The target is an SCP domain-containing protein from Ancylostoma.

Target sequence: MMSSVGLLFLLFNIIEMVSASRHSCNPSSGTFPDPDRVLNPLAREISQKMPGYPLYACALEPPAYLKFVLLSEDQWNRVYPNVKYTKELKYSTDSLDDPEGLAKKAVEKWSREMGGTETRRFGCNINEEAKGTYQIACLFK

Starting binder sequence: MEEEKEELKEEEARLYKLIRTILKSMIESFIQFLKEEGLEGDEEYPAKFVREIKELKKIIREKYRKKVRKRKKRKR

In silico complex, binder last:
Amino acid sequence: MMSSVGLLFLLFNIIEMVSASRHSCNPSSGTFPDPDRVLNPLAREISQKMPGYPLYACALEPPAYLKFVLLSEDQWNRVYPNVKYTKELKYSTDSLDDPEGLAKKAVEKWSREMGGTETRRFGCNINEEAKGTYQIACLFK
Amino acid sequence: MEEEKEELKEEEARLYKLIRTILKSMIESFIQFLKEEGLEGDEEYPAKFVREIKELKKIIREKYRKKVRKRKKRKR
């Protein structure tokens, strides 16, 4: 009986493709800095370079934004008491002109933190702290 | 040109300080809302809040950029 196993296999492949791609996390436009332009190359680089090849989790984008840019640790824990993560990594930059180069530099900086295969999911966000000063934050679980 | 460039940087720094002040008030109100409604741990409302924050910052930046452009025209 191939139909049930075949359907499961197709569903897993579709789910993995969507989960591995960030292109669908925030389809609405207009936010600044542009998350698709910056976070898509970063997510691709992280997924390809980390052992275990973790999948992107769009649900981690709001916690990442609020953790690194706006909330105190106590405030964040009240908003997200159930969001668990094992790593948090930050990267600061003064240019978003080369998003692919930025992604490679961030992952290179984080390389000693990115070993092991225990990480299954990750999500990131970006904020402009001051004009021309950008923070990227990623949560791993 | 160098003096005006530094003055513009100082005005932009004040803009981002204003944005942080507004956001601090919004964050306190949002956290109080979650507590009062029993929604601590809900993930939908914080996601909407992040989108609202990003939209607010976009609007403020656009208004500031228009103000700076008008000031440069008046100095002519």

All structures and binding effects described here are computed predictions, not laboratory measurements.

## Trial 1: I27G, E43Y, R61Y

Predicted binding after I27G, E43Y and R61Y is far weaker. In the starting binder, Ile27 on helix 1 rests against target Leu70. On helix 2, Glu43 meets target Tyr80, while Arg61 touches target Phe32 and forms a salt bridge with target Glu128. The variant has no reliable bound position. Glycine tends to destabilize helices and tyrosine cannot keep a salt bridge, so either could contribute. The starting design remains the template, the best design so far, on which each trial builds.

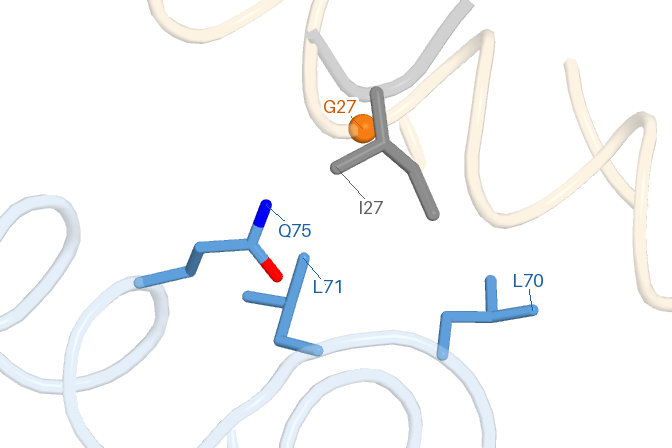
I27G overlaid on the template's pose near target Leu70, Leu71 and Gln75, with the old side chain gray, the new residue orange and target residues blue. The close-ups each come from a single predicted structure, whose polar contacts are dashed; only those that persist from model to model count as bonds in the text.

## Trial 2: E12W, Y16R, P46L

Together, E12W, Y16R and P46L make the modelled binder far less sticky. In the template, binder Glu12 pairs with target Lys131, binder Tyr16 hydrogen-bonds to target Glu128 and lies along Glu129 to Lys131, and binder Pro46 sits against target Val79 and Tyr80. No convincing complex emerges. Removing a negative charge and adding a positive one beside target Lys131 may be unfavorable, though P46L could also matter.

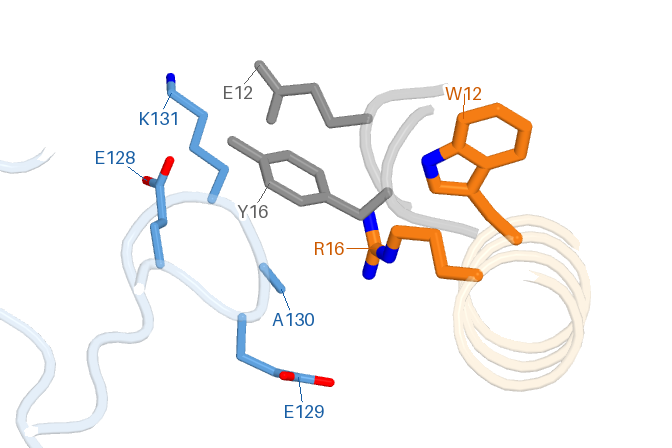
Y16R and E12W placed on the template's pose, beside target Glu128 to Lys131.

## Trial 3: L23T, E40F, K54F

With L23T, E40F and K54F included, the binder is expected to outbind the template. Binder Lys54 touches target Tyr65 and hydrogen-bonds to Asn125. Phe54 gives up that bond but keeps Tyr65 and spreads across the target loop of Gly30, Thr31, Phe32 and Pro33. In the binder's own loop, Phe40 settles against target Arg78, which Glu40 only grazes. Binder position 23 makes no lasting contact either way.

Elsewhere, binder Val50 gains target Gly30, while binder Ile27 and Arg61 lose target Leu70 and Phe32, respectively. The broad aromatic packing of Phe54 is a plausible source of the gain, but the changes are not separated. All three carry forward into the new template.

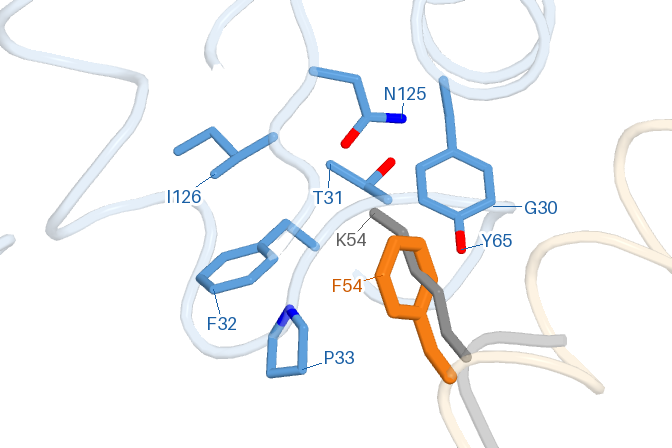
K54F among target Gly30 to Pro33, Tyr65 and Asn125.

## Trial 4: E6K

Computed binding after E6K is about the same. Neither glutamate nor lysine at this position, early in binder helix 1, keeps in contact with the target, which probably explains why even a charge reversal matters so little. The change is not kept.

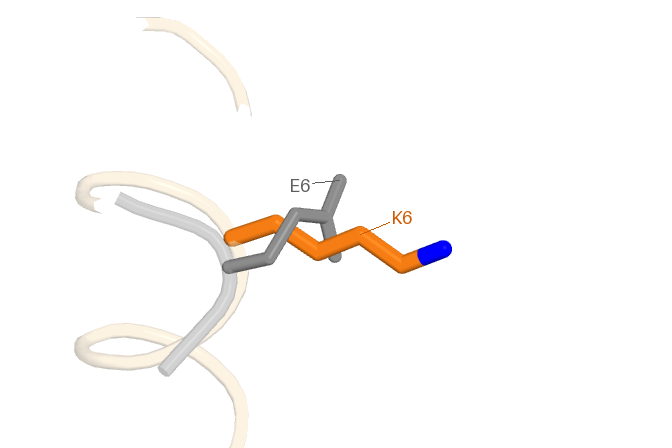
E6K, with no target residue close enough to be drawn.

## Trial 5: R51D

R51D renders the binder far less sticky in the prediction. Binder Arg51, on helix 2, leans on target Ser28, whereas the Asp51 variant cannot be placed with confidence. Aspartate is short, negatively charged and a poor helix former. Any of those properties could be at fault, so the result does not show that arginine itself is required. The template keeps Arg51.

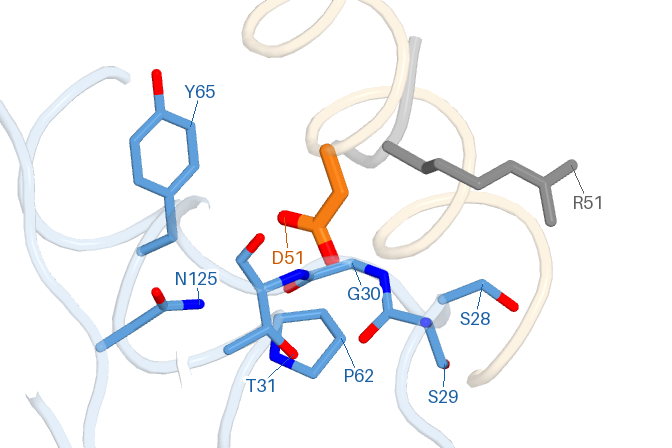
R51D overlaid on the template's pose near target Ser28 to Thr31.

## Trial 6: E12Y, A47T, R61K

A binder carrying E12Y, A47T and R61K is predicted to fall far short of the template, and its placement is uncertain. Binder Tyr12 cannot reproduce the salt bridge from Glu12 to target Lys131. Binder Lys61 keeps the charge with which Arg61 pairs with target Glu128, but has less reach. Threonine adds a branched, polar group where binder Ala47 meets target Pro62. The blame could lie with any of them, and none is kept.

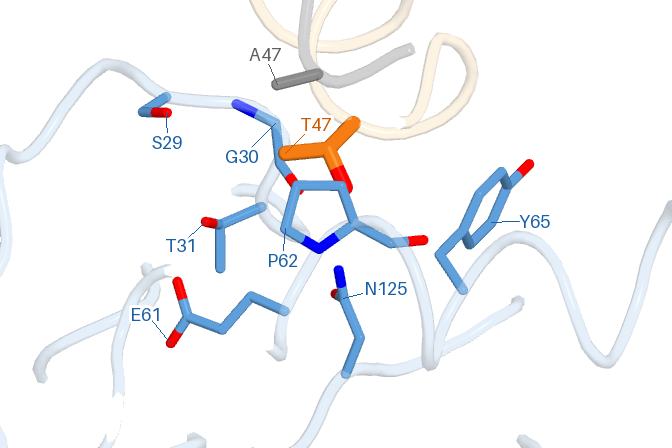
A47T set into the template's pose near target Ser29, Pro62 and Tyr65.

## Trial 7: F54D

Modelled binding after F54D is far weaker, with no dependable complex. The ring of binder Phe54 covers target Gly30 to Pro33 and Tyr65. Aspartate offers much less surface, and its charge is costly to remove from water, so this site probably favors a large nonpolar group. Phe54 stays.

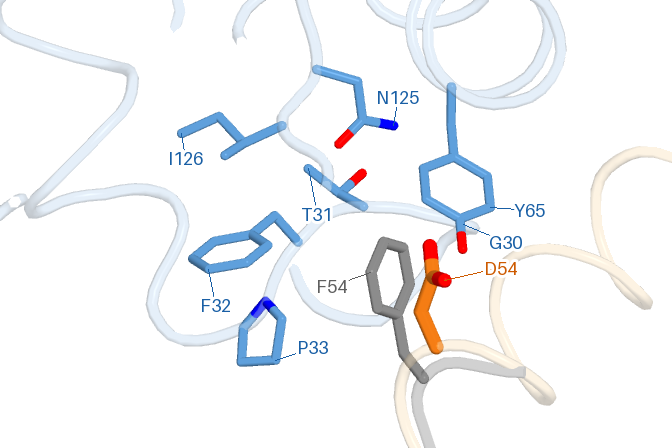
F54D on the template's pose, facing target Gly30 to Pro33 and Tyr65.

## Trial 8: F33Y, F40I, A47S

The combination of F33Y, F40I and A47S is predicted to leave the binder much less sticky. In the template, binder Phe33 has no persistent target contact, Phe40 lies against target Arg78, and Ala47 against target Pro62. The variant finds no clear bound arrangement. The two interface changes are the more obvious suspects, although F33Y could disturb the binder's own fold. All are dropped.

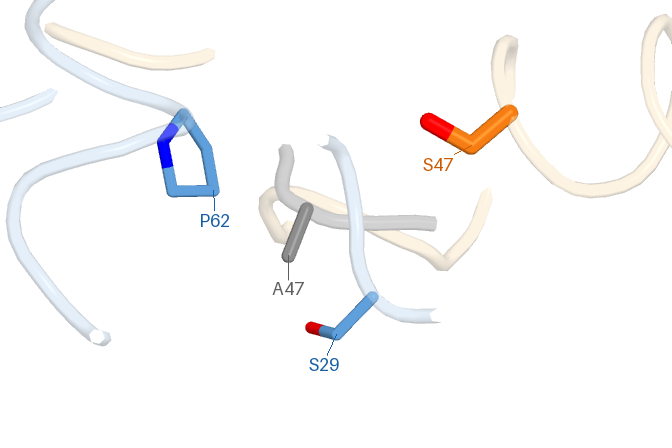
A47S overlaid on the template's pose beside target Ser29 and Pro62.

## Trial 9: G41P

As long as G41P is included, the binder is expected to underperform the template by a wide margin. Gly41, in the loop between the binder's helices, makes a main-chain hydrogen bond with the backbone of target Val79. The proline variant has no trustworthy placement. Proline lacks a backbone NH and cannot adopt many conformations open to glycine, so it probably distorts the loop. Gly41 stays.

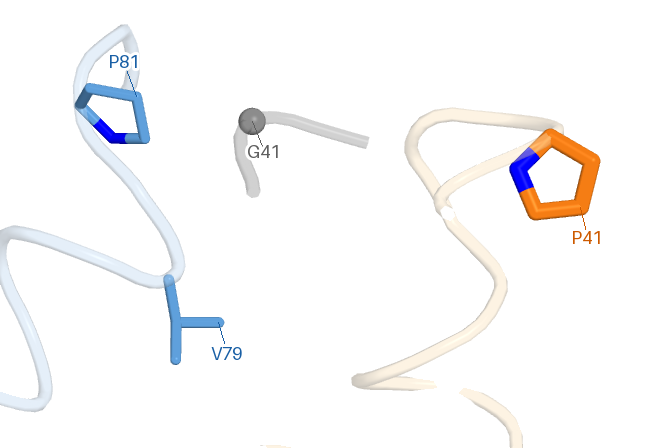
G41P laid onto the template's pose near target Val79 and Pro81.

## Trial 10: I31V, F40I, F54K

Binding after I31V, F40I and F54K is computed to be far weaker, and the complex is poorly defined. The changes shorten binder Ile31, which touches target Gln75, and remove the binder's rings from target Arg78 and from the Gly30 to Pro33 loop. Losing Phe54 plausibly contributes, but the starting design also has Lys54 and forms a modelled interface, so that may not be the whole explanation. The template stands.

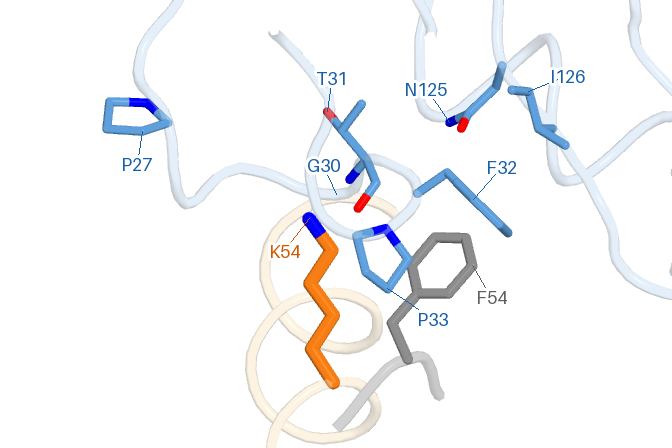
F54K on the template's pose near target Gly30 to Pro33 and Asn125.

## Trial 11: R51Q

R51Q leaves the modelled binder about as sticky as before. Where binder Arg51 rests on target Ser28, Gln51 only brushes that loop, and binder Ile27 regains target Leu70. Since a neutral, helix-friendly residue can stand in for arginine, the loss in trial 5 probably reflects something about aspartate itself. The change is not adopted.

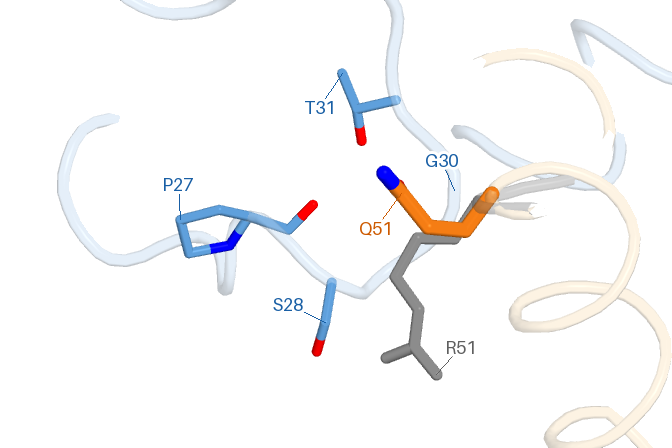
R51Q beside target Pro27, Ser28, Gly30 and Thr31.

## Trial 12: G41D, R51A, R61L

With G41D, R51A and R61L, the binder is predicted to lag far behind the template, and no credible pose appears. Aspartate may strain the binder loop where Gly41 bonds to target Val79. Alanine removes most of the side chain that reaches target Ser28, and leucine cannot form a salt bridge with target Glu128. These effects cannot be untangled, and the template is unchanged.

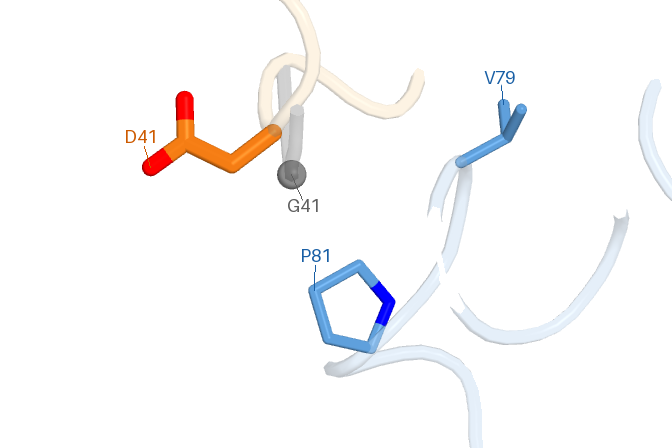
G41D overlaid on the template's pose near target Val79 and Pro81.

## Trial 13: Y16W, F40I, P46A

Predicted binding after Y16W, F40I and P46A is weaker. Binder Trp16 still lies along target Glu128 to Lys131, but lacks the hydrogen bonds of Tyr16 to Glu128 and the Lys131 backbone. Binder Ile40 keeps target Arg78 and adds Pro81, while binder Ala46 keeps target Tyr80 but loses Val79. The backbone bond from binder Gly41 to target Val79 also disappears, although binder Ile31 now reaches target Arg78 and Val79. The extra packing apparently fails to repay these losses, and the changes are discarded.

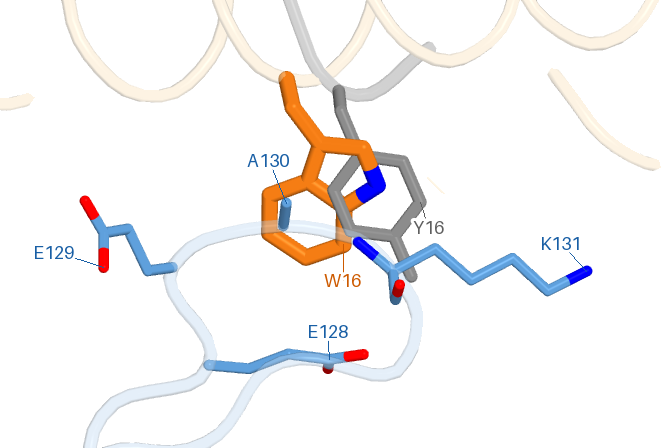
Y16W alongside target Glu128, Glu129, Ala130 and Lys131.

## Trial 14: I31V

In the prediction, I31V makes the binder neither noticeably more nor less sticky. Binder Ile31 sits against target Gln75, whereas the shorter valine only skims it. Meanwhile, binder Ile27 and Glu28 pick up target Leu70 and Leu71, respectively, which may compensate. This points toward the other changes as the trouble in trial 10. The template retains Ile31.

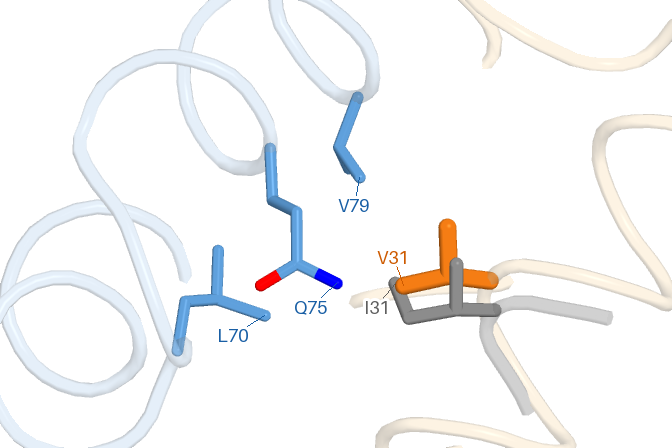
I31V near target Leu70, Gln75 and Val79.

## Trial 15: A47S

With A47S alone, the binder is expected to perform far below the template. Binder Ala47 sets its methyl group against target Pro62, and the serine variant cannot be reliably positioned. The spot may be too tight for a hydroxyl, or may bury it without a hydrogen-bond partner. This change could by itself account for trial 8, and it casts suspicion on A47T in trial 6. Ala47 stays.

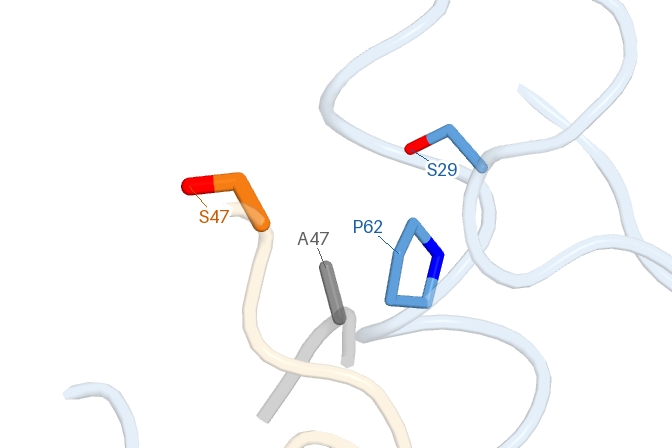
A47S placed on the template's pose next to target Ser29 and Pro62.

## Trial 16: E43I, P46E, A47V

Computed binding after E43I, P46E and A47V is far weaker, leaving no clear complex to inspect. In the template, binder Glu43 and Pro46 share target Tyr80, Pro46 also meets target Val79, and Ala47 meets target Pro62. Glu46 would bring charge to a largely nonpolar patch, and Val47 would add bulk where even serine fares badly. Both explanations are inferences, and none of the changes is kept.

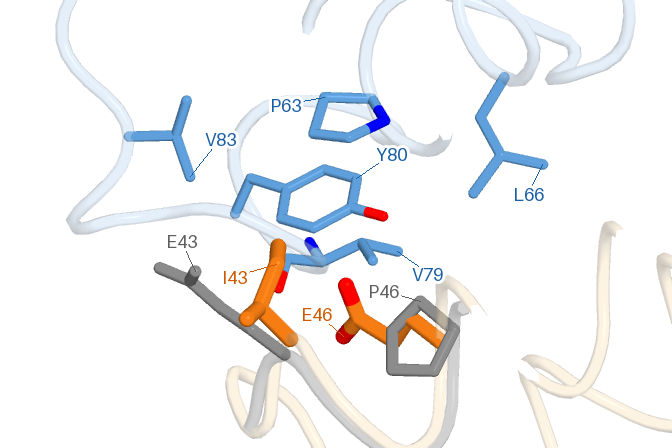
P46E and E43I on the template's pose near target Leu66, Val79 and Tyr80.

## Trial 17: I27A

I27A renders the modelled binder stickier toward the target. Binder Ile27 presses on target Val69 in this template, whereas Ala27 only grazes target Leu70 and Leu71. The gains appear elsewhere: binder Glu28 hydrogen-bonds to target Gln75, and binder Ile31 and Ile53 reach target Leu71 and Leu70, respectively. The salt bridge from binder Arg61 to target Glu128 is lost. A smaller side chain may let its neighbors settle closer, and alanine, unlike glycine, strongly favors a helix. I27A joins the template.

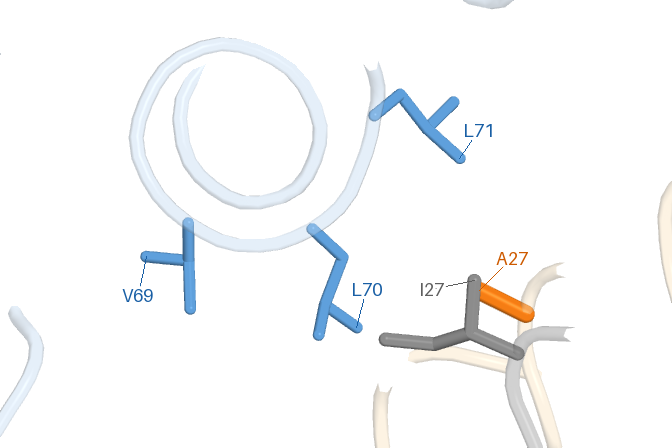
I27A facing target Val69, Leu70 and Leu71.

## Trial 18: A13I, R51D, R61K

Once A13I, R51D and R61K are included, the binder is predicted to trail the new template badly, with no well-defined pose. In the template, binder Ala13 has no stable target contact and Arg61 hardly reaches target Glu128, but Arg51 both rests on target Ser28 and hydrogen-bonds to its backbone. R51D is the likeliest cause, given its effect alone in trial 5. The changes are dropped.

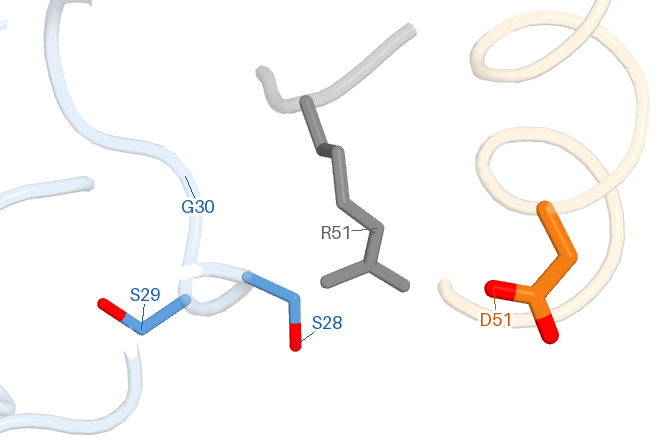
R51D overlaid on the template's pose beside target Ser28, Ser29 and Gly30.

## What this target wants from a binder

The best design comes from trial 17 and carries L23T, I27A, E40F and K54F. It is predicted to bind far better than the starting design, with a confidently modelled interface.

Final binder sequence: MEEEKEELKEEEARLYKLIRTITKSMAESFIQFLKEEGLFGDEEYPAKFVREIFELKKIIREKYRKKVRKRKKRKR

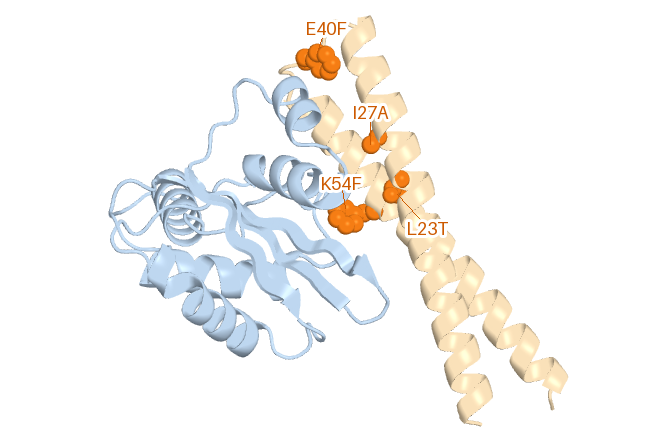
The whole final complex, with the target pale blue, the binder pale orange and side chains that differ from the start as orange spheres.

The predictions favor a largely nonpolar face on binder helix 2. Phe54 lays an aromatic ring against target Gly30 to Pro33 and Tyr65, and the small Ala47 fits against target Pro62. Binder Phe49, Val50 and Ile53 extend this packing along the target helix, while Pro46 meets target Val79 and Tyr80. At binder position 51, arginine and glutamine both serve.

In the binder loop, the favored design keeps Gly41 for its backbone bond to target Val79, with Phe40 against target Arg78. On helix 1, it has alanine at position 27, Tyr16 hydrogen-bonded to target Glu128, and Glu12 paired with target Lys131. Support for binder positions 12, 16, 40 and 46 is less direct, because they change only in combinations.

The predictions argue most clearly against aspartate at binder position 51 or 54, proline at 41 and serine at 47, with threonine and valine at 47 also suspect. Overall, they favor matching size to site: a broad ring on the target's loop, and small side chains at binder positions 27 and 47, which face its helix.